# Reading a nanobody interface, swap by swap

The target is a CDK5 domain-containing protein from Gammaproteobacteria, possibly just one domain of it: MSKRDEYAARMKQQIDEMNQNIDELERKAKEANDAVEKKYDEQVAKLRVQVNQATAKLDELKSASERTWEKMVDEVENVTKALKQSYNYFKSQL

The binder is a nanobody that starts as: QVQLVESGGGLVQAGGSLRLSCAASGSISNFQRVGWYRQAPGKQREVVATSFLYSPNWYADSVKGRFTISRDNDKNTVDLQMNNLKPEDTADYYCRAVKVSGSGSVSYYWGQGTQVTVSS

The two are predicted to dock like this:
Amino acid sequence: MSKRDEYAARMKQQIDEMNQNIDELERKAKEANDAVEKKYDEQVAKLRVQVNQATAKLDELKSASERTWEKMVDEVENVTKALKQSYNYFKSQL
Amino acid sequence: QVQLVESGGGLVQAGGSLRLSCAASGSISNFQRVGWYRQAPGKQREVVATSFLYSPNWYADSVKGRFTISRDNDKNTVDLQMNNLKPEDTADYYCRAVKVSGSGSVSYYWGQGTQVTVSS
């Protein structure tokens, strides 16, 4: 496995875990407070858009040339960090 | 636009089983979640089961152990297997899908319903 392949696999695992975490957060939010369903659905939707952004950046990294893919690591890291921060903030509001 | 059509309702004796299906015009993998709801005469509509993309299914306490929600990718349906039916399960049953657009907009889609009557 190349260095890129190893990095991409690790980041994909983190994104997959975040998808699972977001689904569980959505499930808990609905169990705890049906009366505000739309509010929580909109917050969850923002997290899913951020997951899609992280996935897209990772896909770009996977398709980049051998000379350029390492330059894209910062972008992937920044998007995943922002996603984790957004997730933790929403979780704290429950 | 997403269209949802329920089928499989009918009259069944207490203790019997029915399988409801919710057919979608688009791929069911595109829905963040799909739920089955019911409304008995004179009562508020309530959710009885929810299918998530990445999490275990959720069930209302009144149907746990008796109802099973599942996605059928071959038929492109979200099904509700209802076992050990009771007269209190008598209701109109509705399928509801939640779709999130690429921009993060949330949309809700309802089917027209299918009637389930459980006789004693």

The site is a helical, highly charged surface running from target Asn19 to Val49. At the start, the binder's CDR2 loop lies near target Asp23 to Glu31, CDR3 lies along Glu37 to Ala45, and CDR1 reaches both regions. Numbering is sequential along each chain, not by an antibody scheme.

All structures and outcomes here are computed, and nothing has been measured. Every swap is in the binder, and each candidate is compared with the template, the best design so far.

## 1. Val100Ala + Gly104Ala

Where does predicted binding go after these CDR3 swaps?

Result: Up. Position 100 loosens its hold on target Ala45, while the new methyl group at 104 settles against Ala45 and Lys46. Binder Gln32 also gains contact with target Asp41 and Val44. Alanine may fill a shallow space that glycine leaves open, though either swap could be responsible. This becomes the template.

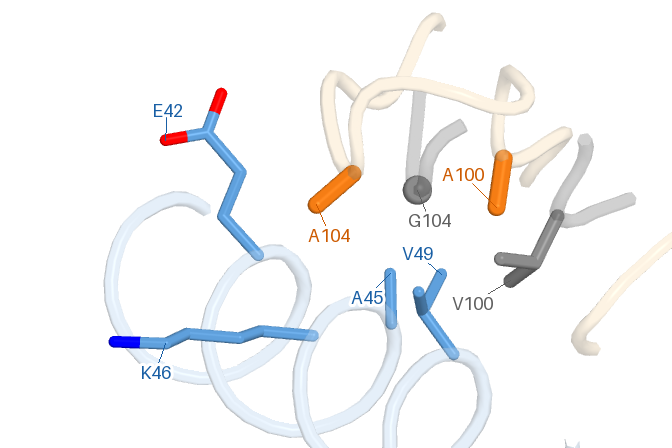
Gly104Ala and Val100Ala by target Glu42, Ala45, Lys46 and Val49, with old side chains gray, new ones orange and target residues blue. Only one of the repeated predictions is pictured each time, with dashes for its possible hydrogen bonds; a bond that most other predictions lack is treated as absent in the text.

## 2. Tyr54Lys + Val106Ile

Should we expect this candidate to bind worse than the template?

Result: Yes, worse. In CDR2, Tyr54 rests against target Arg48, whereas lysine only grazes Asn19 and Asp23. In CDR3, isoleucine keeps valine's contact with target Asp41 and Glu42 but loses Lys38. The template stays.

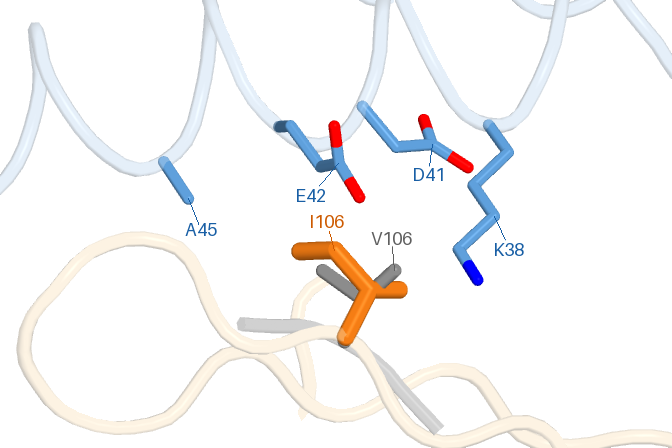
Val106Ile beside target Lys38, Asp41, Glu42 and Ala45.

## 3. Phe52Lys + Ala100Glu

Does this pair weaken or strengthen the modelled association?

Result: It weakens it greatly, leaving no reliable pose to inspect. In the template, CDR2's Phe52 lies across target Glu26, Arg27 and Lys30, and Ala100 skims Ala45. Lysine might be repelled by those basic neighbours, and glutamate adds charge near an acidic stretch. Neither swap is kept.

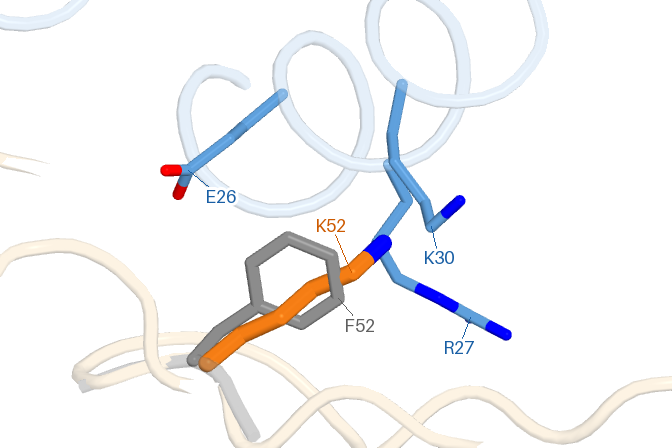
Phe52Lys laid onto the earlier design's pose, with target Glu26, Arg27 and Lys30.

## 4. Pro56Ser + Ser101Asp

Is this a predicted gain, a loss, or neutral for binding?

Result: Gain. Proline in CDR2 only leans on target Arg27, while serine hydrogen-bonds to it through both backbone and side chain, a plausible source of the improvement. Position 101 in CDR3 has no lasting target contact before or after. Both swaps enter the template.

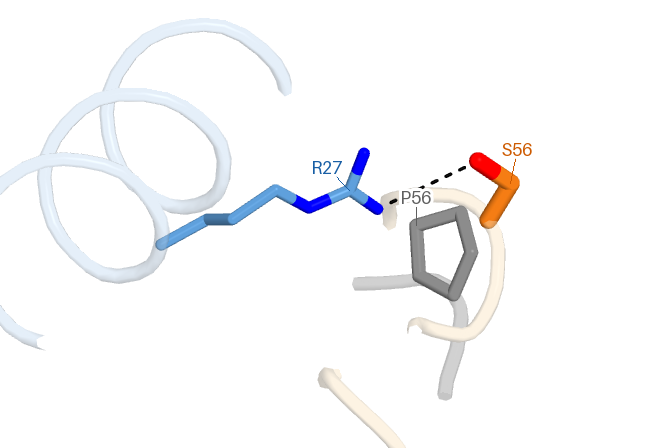
Pro56Ser next to target Arg27.

## 5. Phe52Asn + Ser56His

Are these CDR2 swaps predicted to be deleterious to binding?

Result: Yes, deleterious. Asparagine trades the ring's packing against target Asp23, Glu26 and Arg27 for hydrogen bonds to the acids. Histidine also bonds to Asp23, abandoning serine's link to Arg27. Exposed hydrogen bonds compete with water, so they may not repay what is lost. The template is unchanged.

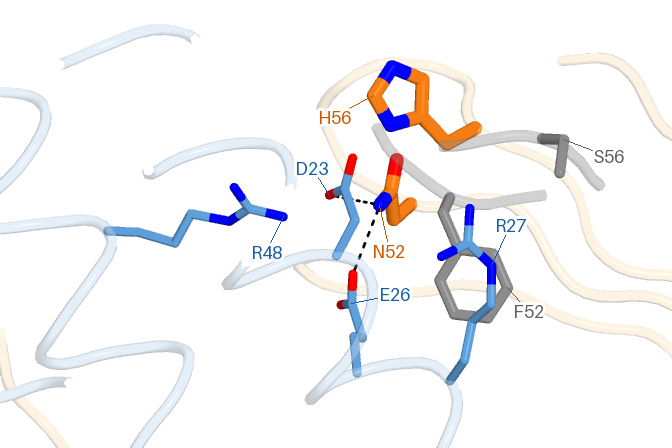
Phe52Asn and Ser56His with target Asp23, Glu26, Arg27 and Arg48.

## 6. Phe31Ala + Asn57Pro

What happens to computed binding after these swaps?

Result: It goes up, although the contacts do not explain why. Position 31 in CDR1 makes no stable target contact, and 57 in CDR2 brushes target Arg27 as either residue. Proline may stiffen the loop in a useful shape. Both are carried forward.

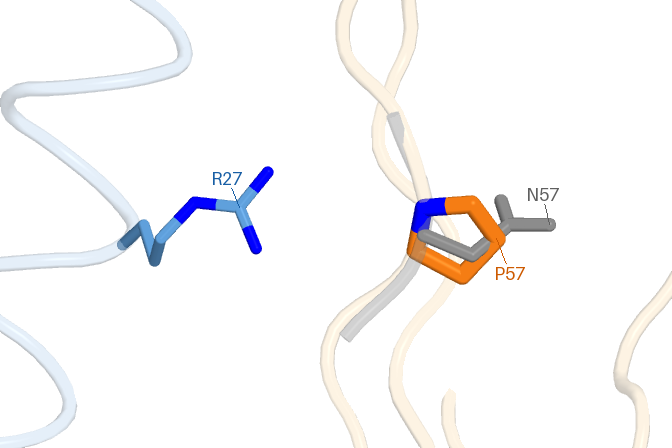
Asn57Pro near target Arg27.

## 7. Gln32Pro + Tyr108Phe

Is this candidate likely to bind worse than the template?

Result: Yes, far worse is predicted, and no trustworthy pose emerges. In the template, CDR1's Gln32 hydrogen-bonds to target Glu26 and the Asp41 backbone, while CDR3's Tyr108 bonds to Asp41. Neither replacement side chain can do this, and proline may also distort CDR1. The template stands.

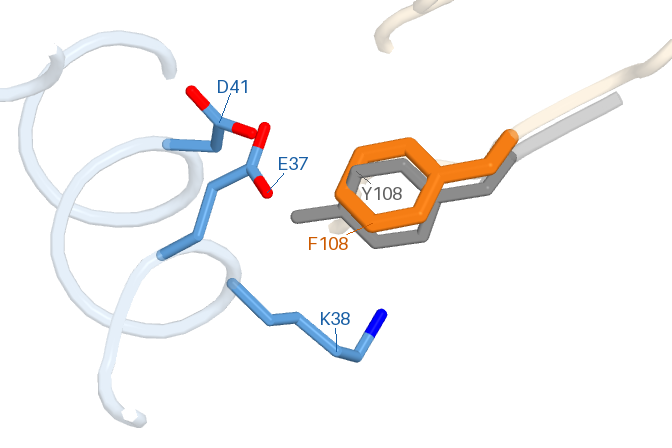
Tyr108Phe with target Glu37, Lys38 and Asp41.

## 8. Gln32Met + Thr50Asp + Gly102Ala

Do these swaps weaken or strengthen the predicted association?

Result: They strengthen it. Methionine gives up glutamine's hydrogen bonds but nestles against target Glu26, Asp41 and Val44, so those bonds appear dispensable. In CDR2, Asp50 adds a salt bridge to target Lys30, which threonine merely touches. Position 102 in CDR3 stays at the fringe of target Val49. The credit cannot be divided, and all three join the template.

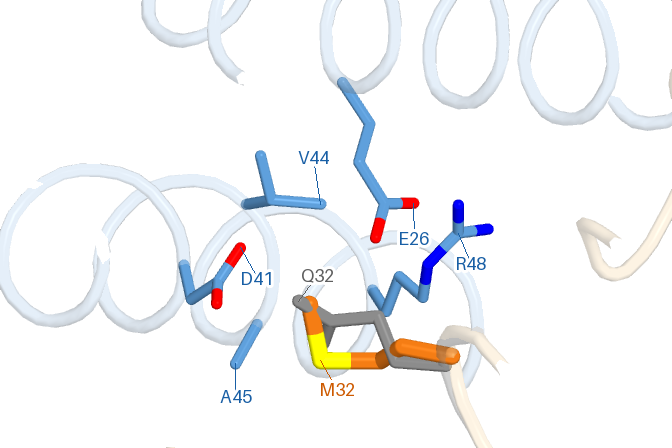
Gln32Met among target Glu26, Asp41, Val44, Ala45 and Arg48.

## 9. Ala104Pro + Ser105Phe

Would you label the modelled effect on binding gain, loss, or neutral?

Result: Loss. Proline keeps alanine's contact with target Lys46 but leaves Ala45, perhaps because it reshapes CDR3. Phenylalanine, like serine, scarcely reaches target Glu42, so its large ring finds little to cover. Both are dropped.

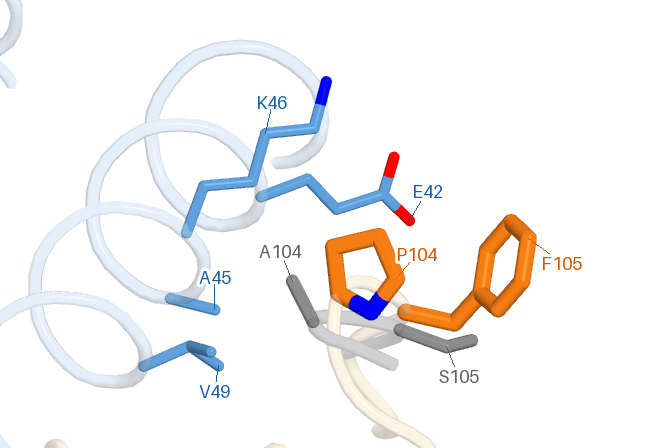
Ala104Pro and Ser105Phe by target Glu42, Ala45, Lys46 and Val49.

## 10. Tyr54Ser + Ala104Arg

Is this pair expected to harm binding?

Result: Yes, severely. Tyr54 now sits against target Asn19 and Asp23, with backbone hydrogen bonds to Gln20 and Asp23; serine offers only a bond to Asp23. Arginine moves from target Ala45 toward Val49 and brings positive charge beside Lys46. Lost packing and repulsion may both contribute. We keep the template.

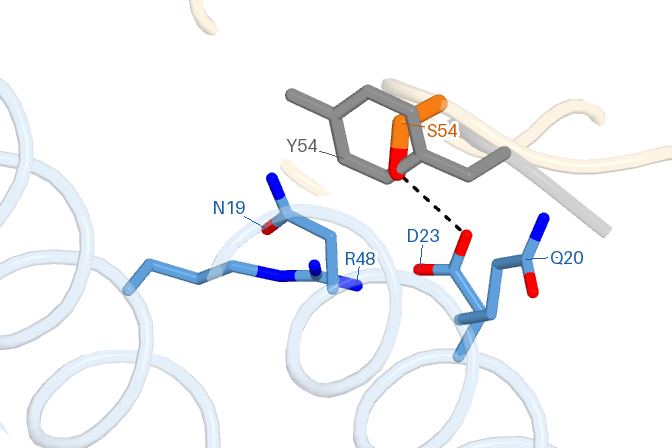
Tyr54Ser with target Asn19, Gln20, Asp23 and Arg48.

## 11. Arg96Pro + Ala104Leu + Tyr108Trp

Which way does predicted binding move after these CDR3 swaps?

Result: Far down, with no dependable pose. Proline cannot make Arg96's salt bridge to target Glu37, and tryptophan lacks the hydroxyl that Tyr108 offers Asp41. Leucine may also crowd target Ala45 and Lys46. Any of these could be the cause, and none is kept.

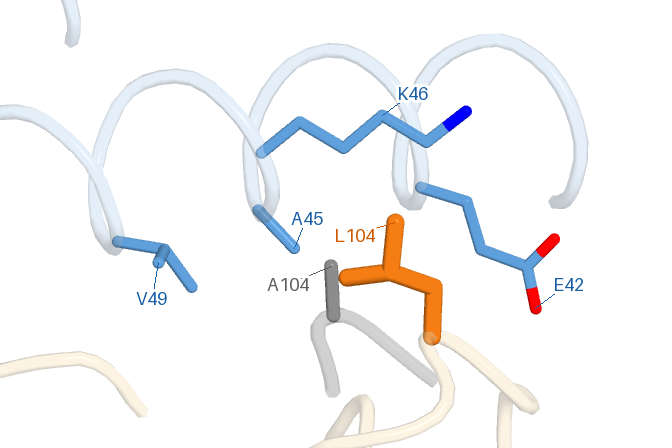
Ala104Leu laid onto the earlier design's pose, with target Glu42, Ala45, Lys46 and Val49.

## 12. Phe52Leu + Ala102Ile

Should this candidate bind worse than the template, by prediction?

Result: Yes, worse. Leucine retains target Asp23 but loses Glu26 and Arg27, while isoleucine, like alanine, hardly meets Val49. Together with the lysine and asparagine candidates, this suggests that position 52 needs a broad ring, not simply a hydrophobic group. The template remains.

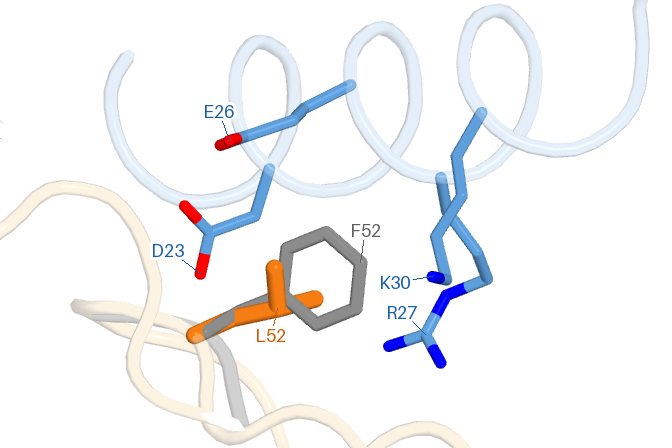
Phe52Leu by target Asp23, Glu26, Arg27 and Lys30.

## 13. Ala104Thr + Tyr108Phe

Does the computed association weaken or strengthen here?

Result: It weakens. Threonine preserves alanine's contacts with target Ala45 and Lys46. Phenylalanine lies against target Glu37 and Lys38 but cannot hydrogen-bond to Asp41, making the missing hydroxyl the more visible suspect. Neither swap is adopted.

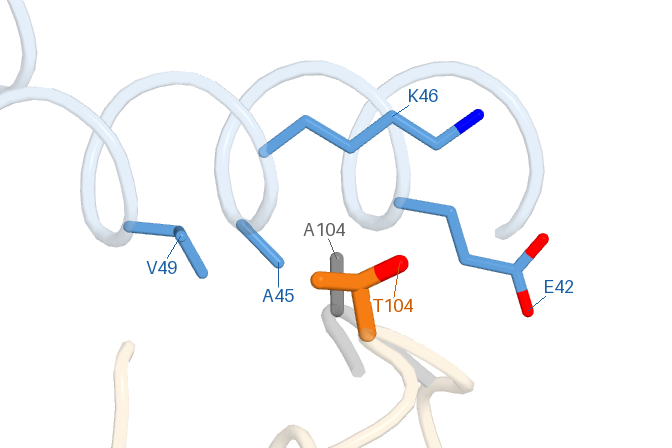
Ala104Thr with target Glu42, Ala45, Lys46 and Val49.

## 14. Arg33Ser + Val106Ile

Gain, loss, or neutral: what is predicted for binding?

Result: A large loss. Despite sitting near the like charge of target Lys30, CDR1's Arg33 forms salt bridges with Glu26, Glu37 and Asp41. Serine holds none of them, probably the main cost. Isoleucine adds contact with target Ala45 but loses valine's backbone hydrogen bond to Glu42. The template stays.

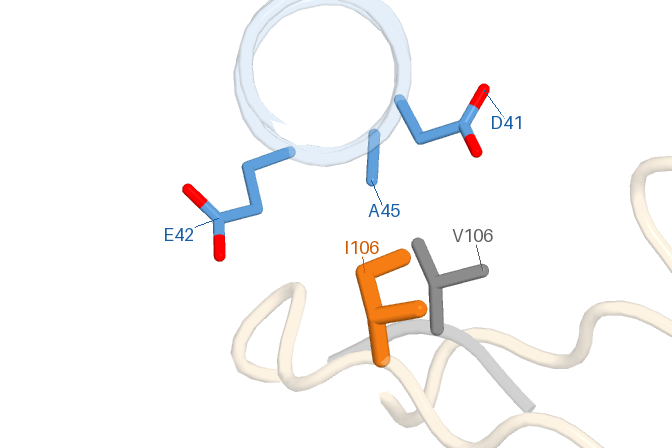
Val106Ile beside target Asp41, Glu42 and Ala45.

## 15. Val106Leu + Tyr108Phe

Are these conservative swaps deleterious to modelled binding?

Result: Yes, strongly. Leucine still touches target Asp41 and Glu42, but the backbone bond to Glu42 disappears. Phenylalanine loses both the Asp41 hydrogen bond and contact with target Lys38. This part of CDR3 seems to depend on a precise fit. Both swaps are set aside.

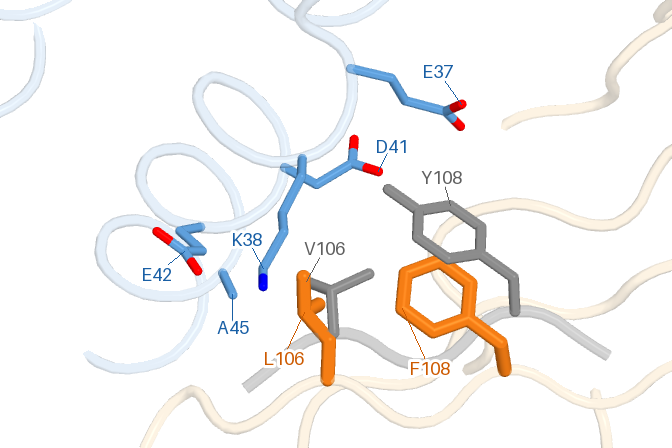
Val106Leu and Tyr108Phe with target Glu37, Lys38, Asp41, Glu42 and Ala45.

## 16. Tyr54Gln + Val98Ala

Where is binding expected to go after these swaps?

Result: Down, and the pose shifts. Glutamine leaves tyrosine's site at target Asn19, Gln20 and Asp23 for Arg48, while CDR3 position 98 loses its faint touch on Asp41. Binder Arg33 also loses its salt bridge to target Glu26. Tyr54 may help hold the binder in register. The template is retained.

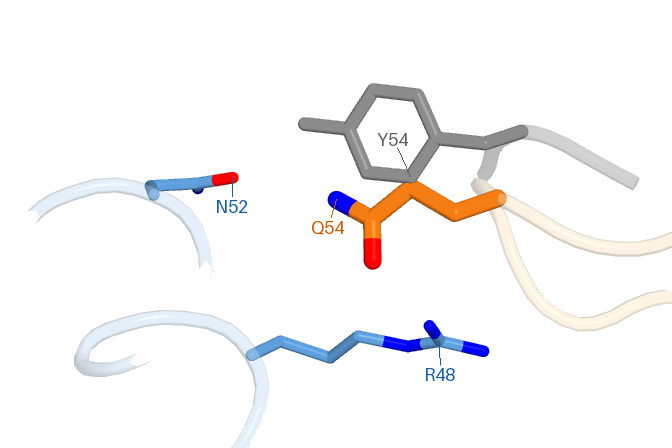
Tyr54Gln, with the old binder laid onto the new pose, near target Arg48 and Asn52.

## 17. Arg33Phe + Asp50Leu

Should we expect weaker binding from this candidate than from the template?

Result: Yes, much weaker. Phenylalanine rests on target Glu26 and Lys30, and leucine on Lys30, but the salt bridges from both positions vanish. Nonpolar contact appears to be a poor substitute for charge pairing here. Neither swap is kept.

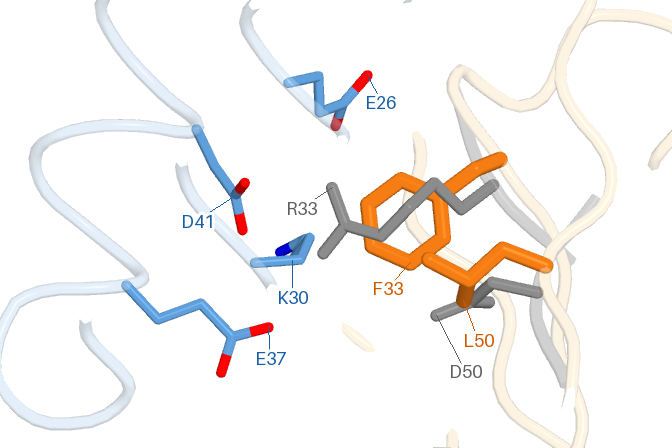
Arg33Phe and Asp50Leu with target Glu26, Lys30, Glu37 and Asp41.

## What this target wants

The best design overall is candidate 8, which also carries the swaps of candidates 1, 4 and 6. It is predicted to bind far better than the start, with a confidently modelled interface.

Its sequence is: QVQLVESGGGLVQAGGSLRLSCAASGSISNAMRVGWYRQAPGKQREVVADSFLYSSPWYADSVKGRFTISRDNDKNTVDLQMNNLKPEDTADYYCRAVKADASASVSYYWGQGTQVTVSS

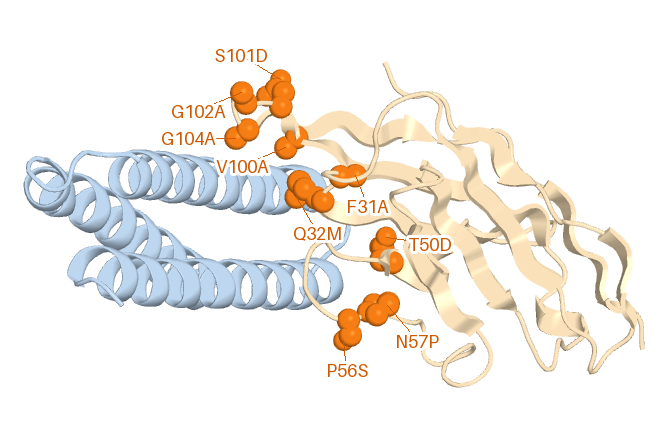
The whole final complex, with the target pale blue, the binder pale orange and side chains that differ from the start as orange spheres.

Because the swaps come in groups, each position's preference is an inference. The predictions favor matched charges: binder Arg33 facing target Glu26, Glu37 and Asp41, binder Arg96 facing Glu37, and binder Asp50 facing Lys30.

Around these, they favor aromatic rings at binder 52 and 54, over the target stretch from Asn19 to Arg27, and tyrosine at 108, bonded to target Asp41. Binder Met32 suits the patch by target Val44, Ser56 and Pro57 present their backbone to target Arg27, and compact Ala104 and Val106 fit along target Asp41 to Lys46.

The predictions argue against removing the salt bridges, the rings or the Tyr108 hydroxyl, and against enlarging 104 or 106. Proline looks tolerable at 57, but appears only in losing candidates at 32, 96 and 104.